Reshaping a minibinder against 6-carboxy-5,6,7,8-tetrahydropterin synthase

A phenylalanine on a helix, close to a beta strand, marked the site on the target, bacterial 6-carboxy-5,6,7,8-tetrahydropterin synthase. All structures and binding outcomes described here were predicted by computer, and none was measured.

Target sequence: MAHRLASGASAKCATPHGHNEQVSVELEPKAPATLDGAKNMVAEFAAAKRRWHRWIDERVDHALQLGAEDPFLAVVRERFPEWNVMVTPGDPTTELLAVLFMAKCQAFLDAEGLPLRCRRVTLQETPTNAVVFEGDPREALPTGLDGWWWRADESIA

Starting minibinder, 65 residues: RSVRVFVSDDNLVVVVQDDNGEPYPVAESDDPNDEVEVIDDGDKIIIIVTFRDRNVEFRVIFVFR

Predicted complex (target, then binder):
Amino acid sequence: MAHRLASGASAKCATPHGHNEQVSVELEPKAPATLDGAKNMVAEFAAAKRRWHRWIDERVDHALQLGAEDPFLAVVRERFPEWNVMVTPGDPTTELLAVLFMAKCQAFLDAEGLPLRCRRVTLQETPTNAVVFEGDPREALPTGLDGWWWRADESIA
Amino acid sequence: RSVRVFVSDDNLVVVVQDDNGEPYPVAESDDPNDEVEVIDDGDKIIIIVTFRDRNVEFRVIFVFR
């Protein structure tokens, strides 16, 4: 994944650069699990896992990440309209991405009708540096902010 | 009750059996090397299934009492 930070950042972060990040999502039942409830999830779980993995592999892994207010976004869209760009609500920090990925994962789970909650997202930036988000994306993001992270589709912008 | 893990061809299946019920699968992987952790603390059984593919990890946690 590649991104740049536009606001408040050092010149090093304002230059587009890449990170090798690993994404972990951790799910739990929304209600206490019972044997009866667990029976129904196997096939649908496989479908949700496949959608999540495919979205990461095909859309996220090859995306340039830019904040919606980054002046570079207009440049890329005009000059390189076929580039795969992920647009984020603010600078695409690892902390923000973890929030957006939780929202997106939950959107996929809800679309499959699974009674599962994504309780944790971990983005491993380096072997020794990781960001963990365990909160609620609706509280962590501005109220009423719409975007691809609420939709159960392939969008990243 | 009991938890069993079966390897079949290229698949791993985690099965739970109630004392008086039919066994049923709760998790399935197309890689028999995916990880399953079972924790039995006497009050509950916790099953953690971890699927990894390249730079993506997908984990599901079940708690049975």
């Amino acid at each position: 994944m590649a991104h740049r930070l536009a606001s408040g950042a050092s010149a090093k972060c304002a230059t587009p650069h890449g990170h090798n990040e690993q994404v972990s999502v951790e799910l739990e039942p929304k209600a206490p699990a019972t044997l009866d409830g667990a029976k129904n999830m196997v096939a649908e779980f496989a479908a949700a896992k496949r959608r999540w993995h495919r979205w990461i592999d095909e859309r996220v892994d090859h995306a340039l990440q830019l904040g919606a207010e980054d002046p570079f976004l207009a440049v890329v869209r005009e000059r390189f309209p076929e580039w795969n760009v992920m647009v984020t609500p603010g600078d695409p920090t690892t902390e923000l991405l973890a929030v957006l990925f939780m929202a997106k994962c939950q959107a996929f789970l809800d679309a499959e009708g699974l009674p599962l909650r994504c309780r944790r997202v971990t983005l491993q930036e380096t072997p020794t540096n990781a960001v963990v988000f365990e909160g609620d994306p609706r509280e962590a993001l501005p109220t009423g902010l719409d975007g691809w992270w609420w939709r159960a589709d392939e969008s990243i912008a | 009750r009991s938890v069993r893990v079966f390897v079949s061809d290229d698949n791993l299946v985690v099965v739970v059996q109630d004392d008086n019920g039919e066994p049923y699968p709760v998790a399935e992987s197309d890689d028999p090397n995916d990880e399953v952790e079972v924790i039995d603390d006497g009050d509950k059984i916790i099953i953690i299934v971890t699927f990894r593919d390249r730079n993506v990890e997908f984990r599901v946690i079940f708690v049975f009492r």

Each round made one or more replacements in the template, meaning the best binder design so far.

In round 1, grafting Pro25Val onto the starting design left its predicted grip on the target about the same. Valine generally suits a strand better than proline, but neither version could be placed reliably on the target. Pro25 stayed.

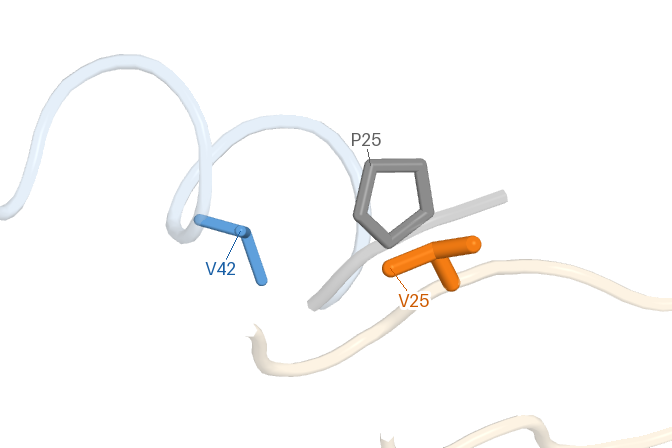
Pro25Val near target Val42, with the old side chain gray, the new one orange and the target blue. Each close-up shows one of several predicted models, with close polar atoms joined by dashes; the text goes by what most predictions agree on, which may be fewer bonds.

Seemingly, the round 2 variant with Tyr24Gly, Phe51Tyr and Asn55Phe had higher predicted affinity than the template, and it took over that role. A defined pose emerged. The binder's Tyr51 lay against target Phe45, Lys49 and His53, hydrogen bonding to the histidine. Its loop residue Phe55 rested on target Ile56 and Asp61 and formed a backbone hydrogen bond with Val23. The added hydroxyl and ring may both have helped, but no replacement was tested alone.

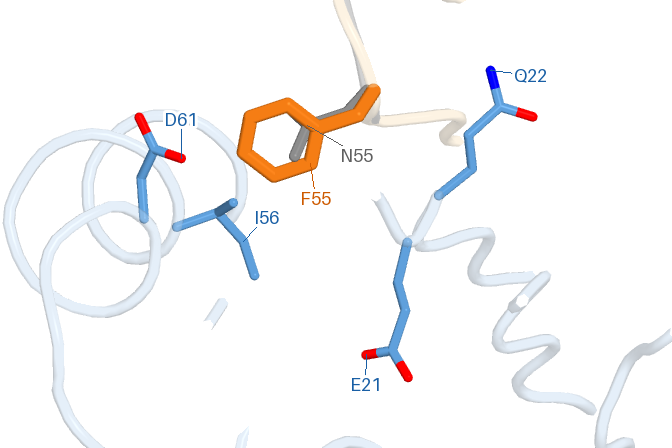
Asn55Phe with target Glu21, Gln22, Ile56 and Asp61.

With Arg59Val in place in round 3, modelled binding was about the same, and the template kept arginine. Valine gave up a salt bridge to target Glu26 but still touched that residue and retained the backbone hydrogen bonds to Val25 and Leu27. Pairing between strands relies on main-chain atoms, which may explain the tolerance.

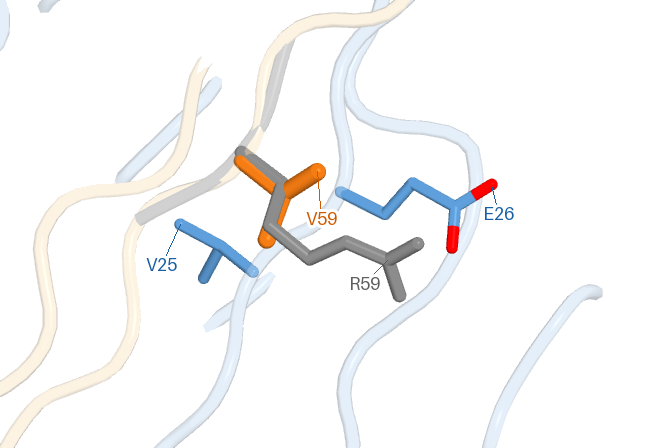
Arg59Val beside target Val25 and Glu26.

Round 4 put Val56Ser on the binder; computed affinity roughly matched the template's. The small, polar serine still reached target Ile56 but no longer His53, and the binder's Asp31 and Asp34 lost salt bridges to target Lys49. Those contacts appeared dispensable, though serine was not adopted.

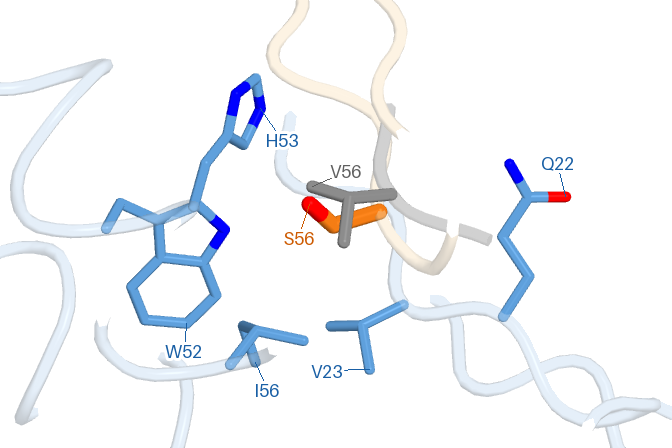
Val56Ser with target Trp52, His53 and Ile56.

The thing to know about Arg59Glu and Val60Ala, in round 5, was that together they weakened the predicted interaction. No reliable pose remained, and both were discarded. Glutamate may have been repelled by target Glu26, while alanine would have shortened a side chain that had covered target Leu27 and Phe45.

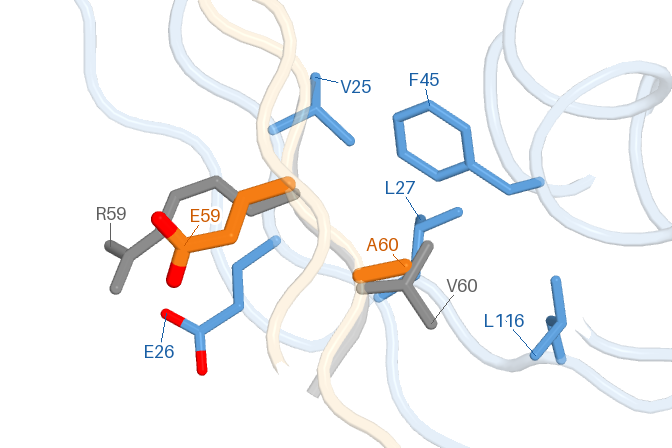
Arg59Glu and Val60Ala with target Glu26, Leu27 and Phe45.

Grafting Gly24Tyr and Phe58Met onto the template in round 6 improved its modelled grip, and both were kept. The restored Tyr24 hydrogen bonded to target Asp36, where glycine had made no lasting contact. Met58 sat among target Val25, Phe45, Ala48, Lys49 and Trp52, as phenylalanine had, but did not reach Leu27. The gain could have come from the new bond, from a flexible side chain fitting this largely nonpolar pocket, or from both.

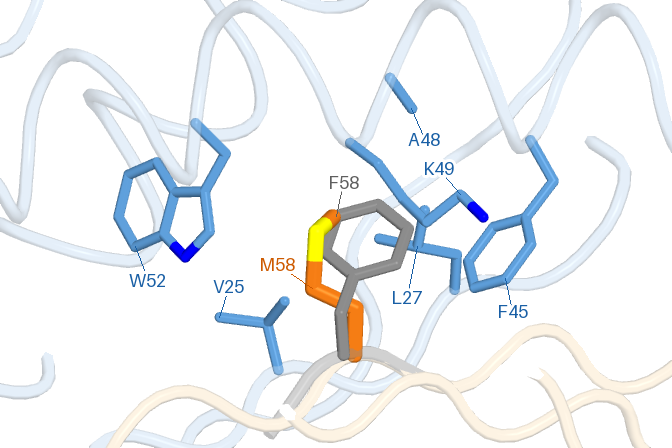
Phe58Met among target Val25, Leu27, Phe45, Ala48, Lys49 and Trp52.

In round 7, the variant with Tyr51Phe, Asp53Val, Glu57Asp and Arg65Gly seemingly had lower computed affinity, and it was set aside. Without a hydroxyl, binder Phe51 lost its hydrogen bond and packing with target His53. The shorter Asp57 kept its backbone pairing but lost the hydrogen bond to target Ser24. Binder Val53 still touched target His53, and Gly65 gave up only a glancing contact with target Ala33. The missing polar bonds were plausible causes, but neither was isolated.

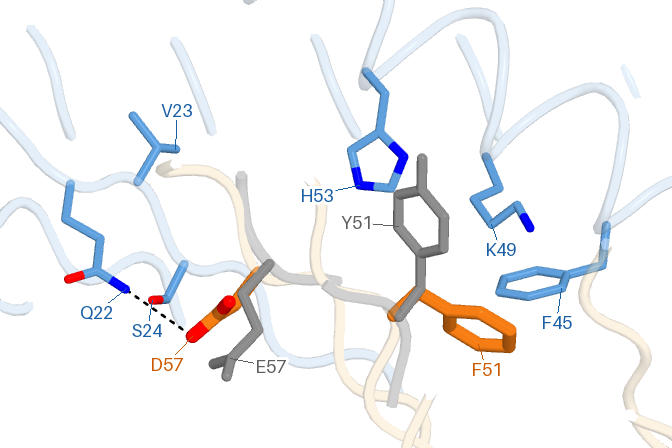
Glu57Asp and Tyr51Phe with target Ser24, Phe45, Lys49 and His53.

With Glu28Phe, Glu57Tyr, Val60Phe and Phe64Met in place in round 8, predicted binding was far weaker, with no dependable pose, so the template stood. Bulky rings may have crowded the paired strands, where binder Glu57 had met target Ser24 and binder Val60 had met Leu27 and Phe45. The variant also gave up the ring that had rested on target Thr34, Leu35 and Ala38.

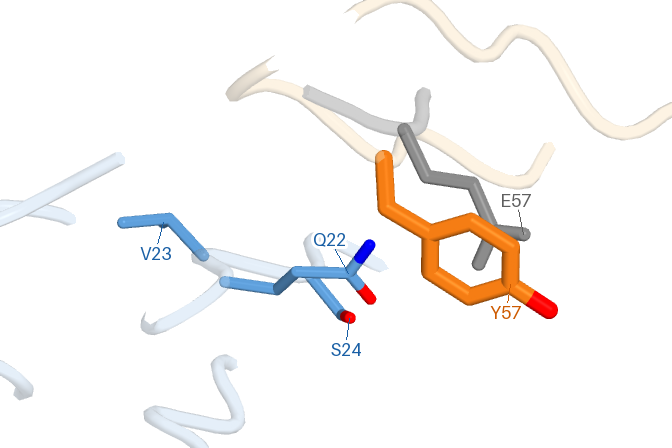
Glu57Tyr beside target Gln22, Val23 and Ser24.

Round 9 put Val26Ala, Asp53Tyr and Arg59Glu on the binder; predicted affinity decreased, and none was retained. Binder Ala26 only grazed the target, as valine had, and Tyr53 added a hydrogen bond to target Asp57. Glu59 kept its backbone bonds but set a negative charge beside target Glu26, in place of a salt bridge. Repulsion there would fit round 5 too, although other replacements accompanied it each time.

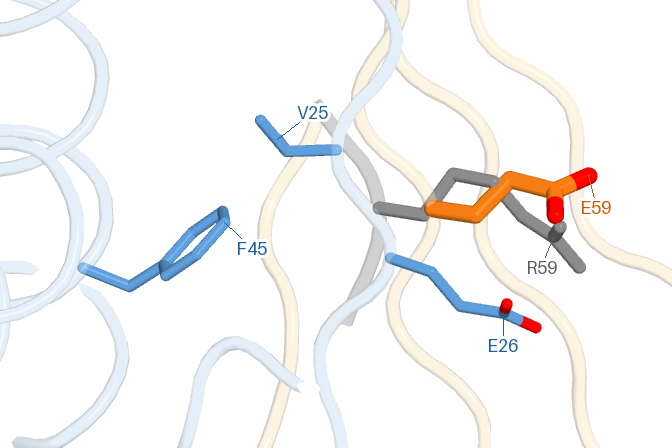
Arg59Glu with target Val25, Glu26 and Phe45.

The thing to know about Tyr51Glu, Val56Phe, Arg59Asn and Phe64Thr, in round 10, was that they greatly weakened the modelled interaction. The binder could no longer be placed with confidence, and the set was dropped. Polar groups at binder positions 51 and 64 probably substituted poorly for rings that had covered target Phe45 and Leu35, though the other replacements may have contributed.

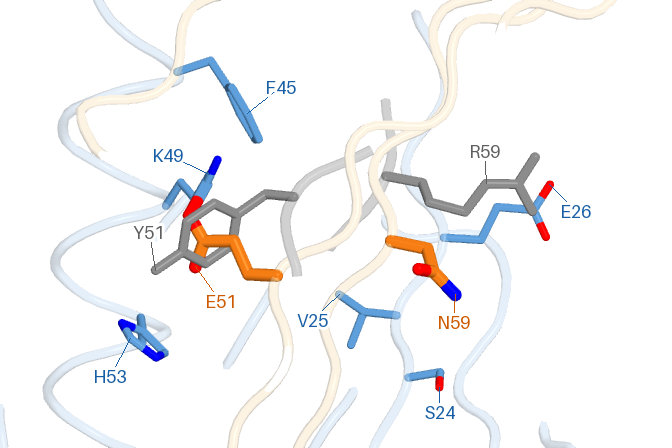
Arg59Asn and Tyr51Glu with target Glu26, Phe45, Lys49 and His53.

Grafting Arg1Glu and Glu28Phe onto the template in round 11 left its predicted grip essentially unchanged, and neither was kept. Binder Phe28 settled against target Val42, which glutamate had only brushed, but position 1 let go of target Leu35 and Tyr51 lost its hydrogen bond to target His53. Gains and losses may have cancelled.

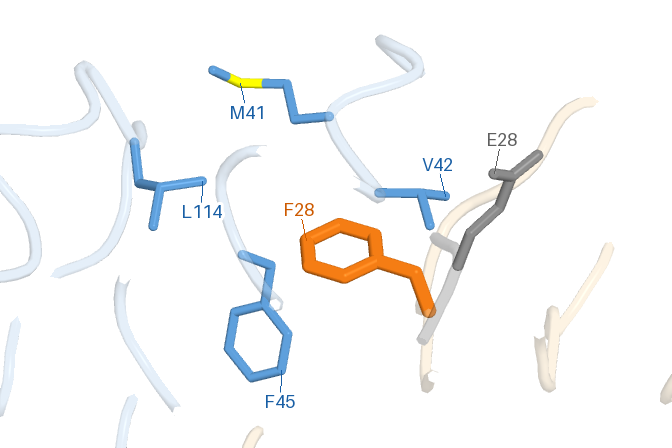
Glu28Phe near target Met41, Val42 and Phe45, with the old binder laid onto the new pose.

Seemingly, the Val36Ala variant of round 12 had higher computed affinity, and it became the template. Neither side chain made lasting contact with the target, so direct contacts did not explain the result. Elsewhere, binder Asp18 and Tyr24 gained contacts with target Leu35, and Tyr24 also with Lys39, while salt bridges to target Lys49 disappeared. The smaller residue may have let the binder settle differently.

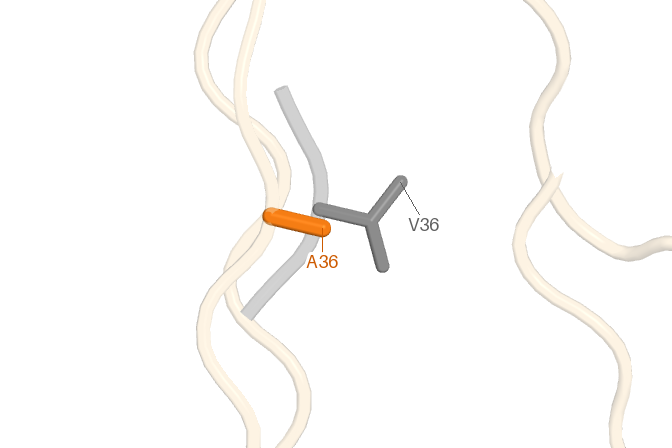
Val36Ala, with no target residue close enough to be drawn.

With Pro25Lys and Arg59Val in place in round 13, predicted binding was stronger, and both were carried forward. Binder Lys25 only skimmed target Lys39 and Val42, while Val59 again kept the backbone pairing without the salt bridge to target Glu26. Arg59Val alone had been neutral, hinting that removing proline from a strand helped, but that test had used an earlier template.

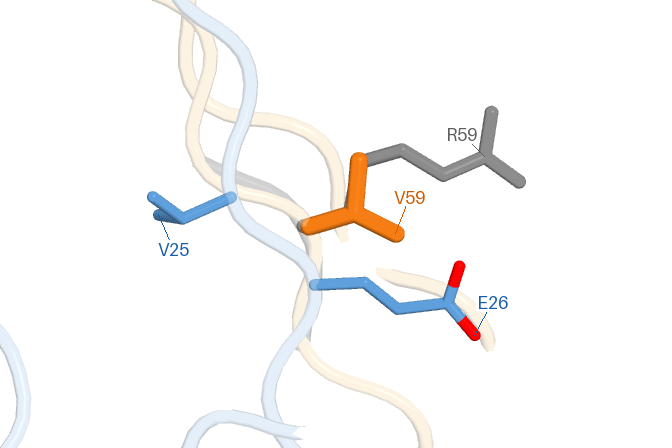
Arg59Val next to target Val25 and Glu26.

Round 14 put Lys25Phe, Glu57Ala and Ile61Val on the binder; modelled affinity fell sharply, no trustworthy pose remained, and the template stayed. Binder Glu57 and Ile61 had both paired with the target strand, their side chains lying on its Ser24 and Glu26. Trimming them may have undermined that pairing, although an effect of Phe25 could not be excluded.

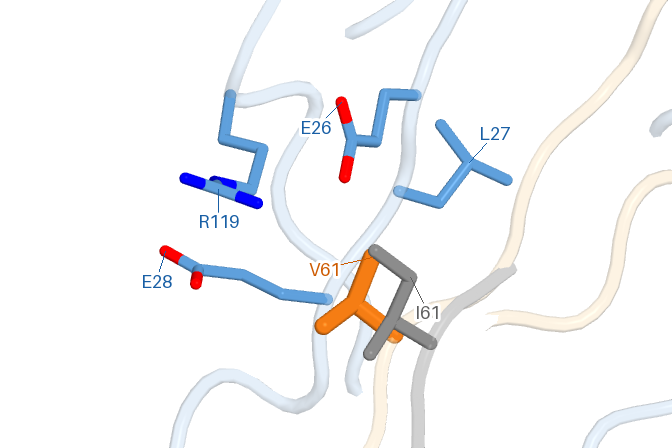
Ile61Val with target Glu26, Leu27, Glu28 and Arg119.

The thing to know about Val26Ile, in round 15, was that it left the predicted interaction much as it was. Valine had brushed target Val42, and isoleucine extended to Leu35 and Met41 as well, apparently too lightly to matter. The template kept valine.

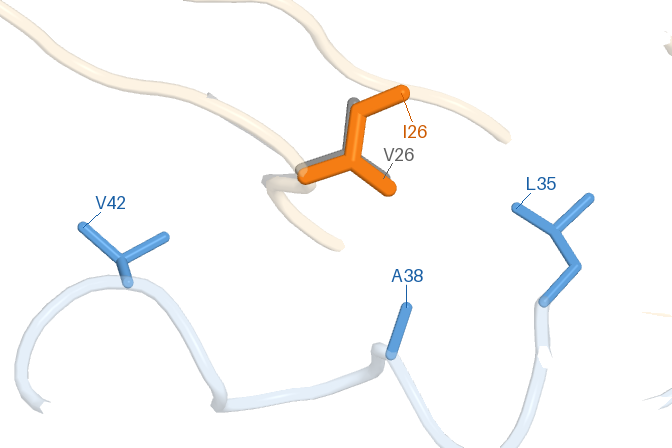
Val26Ile near target Leu35, Ala38 and Val42.

Grafting Tyr51Met onto the template in round 16 loosened its computed grip, so tyrosine stayed. Methionine held on to target Lys49 but lost Phe45, and new salt bridges from binder Asp30 and Asp34 to that lysine did not compensate. This single replacement suggested that an aromatic ring against target Phe45 was worth more than those charge pairs.

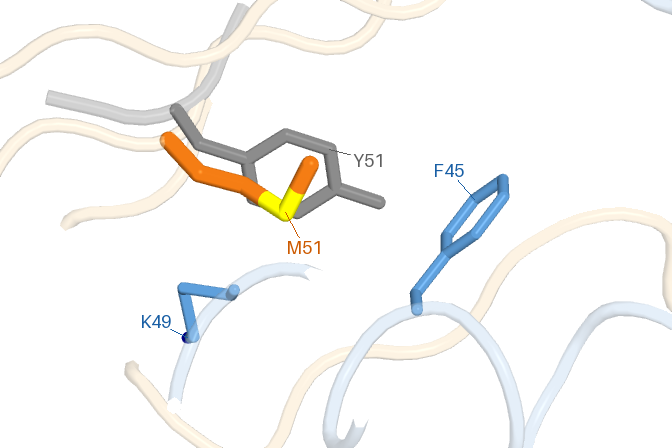
Tyr51Met beside target Phe45 and Lys49.

In round 17, the variant with Asp10Gly, Val26Ile, Ile46Thr and Phe62Trp seemingly had higher predicted affinity, and it became the template. Binder Phe62 had touched target Leu35, whereas the larger tryptophan spread across Pro29, Ala33, Ala38 and Met41. Binder Ile26 now rested on target Ala38, and Phe64 gained target Ala33, Thr34 and Ala38. Positions 10 and 46 made no persistent contact before or after. Fuller coverage of this mostly nonpolar patch was a likely explanation, but tryptophan's share was not isolated.

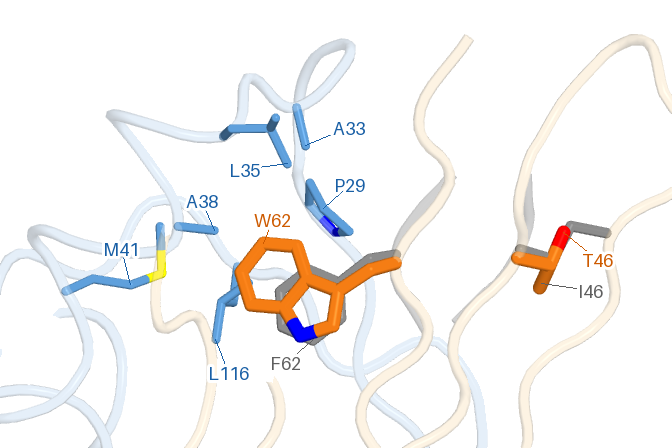
Phe62Trp and Ile46Thr with target Pro29, Ala33, Leu35, Ala38 and Met41.

That design was the best overall, with a confidently modelled interface and far better predicted binding than the start. It carried Asp10Gly, Pro25Lys, Val26Ile, Val36Ala, Ile46Thr, Phe51Tyr, Asn55Phe, Phe58Met, Arg59Val and Phe62Trp, with position 24 back at its original tyrosine.

Final sequence: RSVRVFVSDGNLVVVVQDDNGEPYKIAESDDPNDEAEVIDDGDKITIIVTYRDRFVEMVVIWVFR

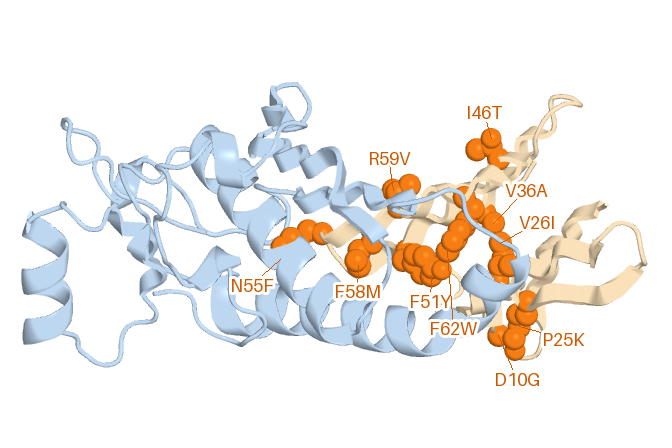
The final complex, with the target pale blue, the binder pale orange and side chains that differ from the start as orange spheres.

The predictions favored a binder whose residues 55 to 61 paired backbone to backbone with target Val23, Val25 and Leu27. Along that stretch, they favored nonpolar Met58 and Val60 facing target Phe45, a glutamate at 57 long enough to bond to target Ser24, and Ile61 against target Glu26. Aromatic side chains flanked this core: Tyr51 on target Phe45 and Lys49, Phe55 on target Ile56, and Tyr24, Trp62 and Phe64 over the target's Pro29 to Lys39 region. Salt bridges appeared more expendable.

The clearest thing to avoid was losing the ring at binder position 51. On the less certain evidence of combined replacements, the predictions also disfavored a negative charge at 59, shorter or much bulkier side chains at 57 and 60, and giving up the ring at 64.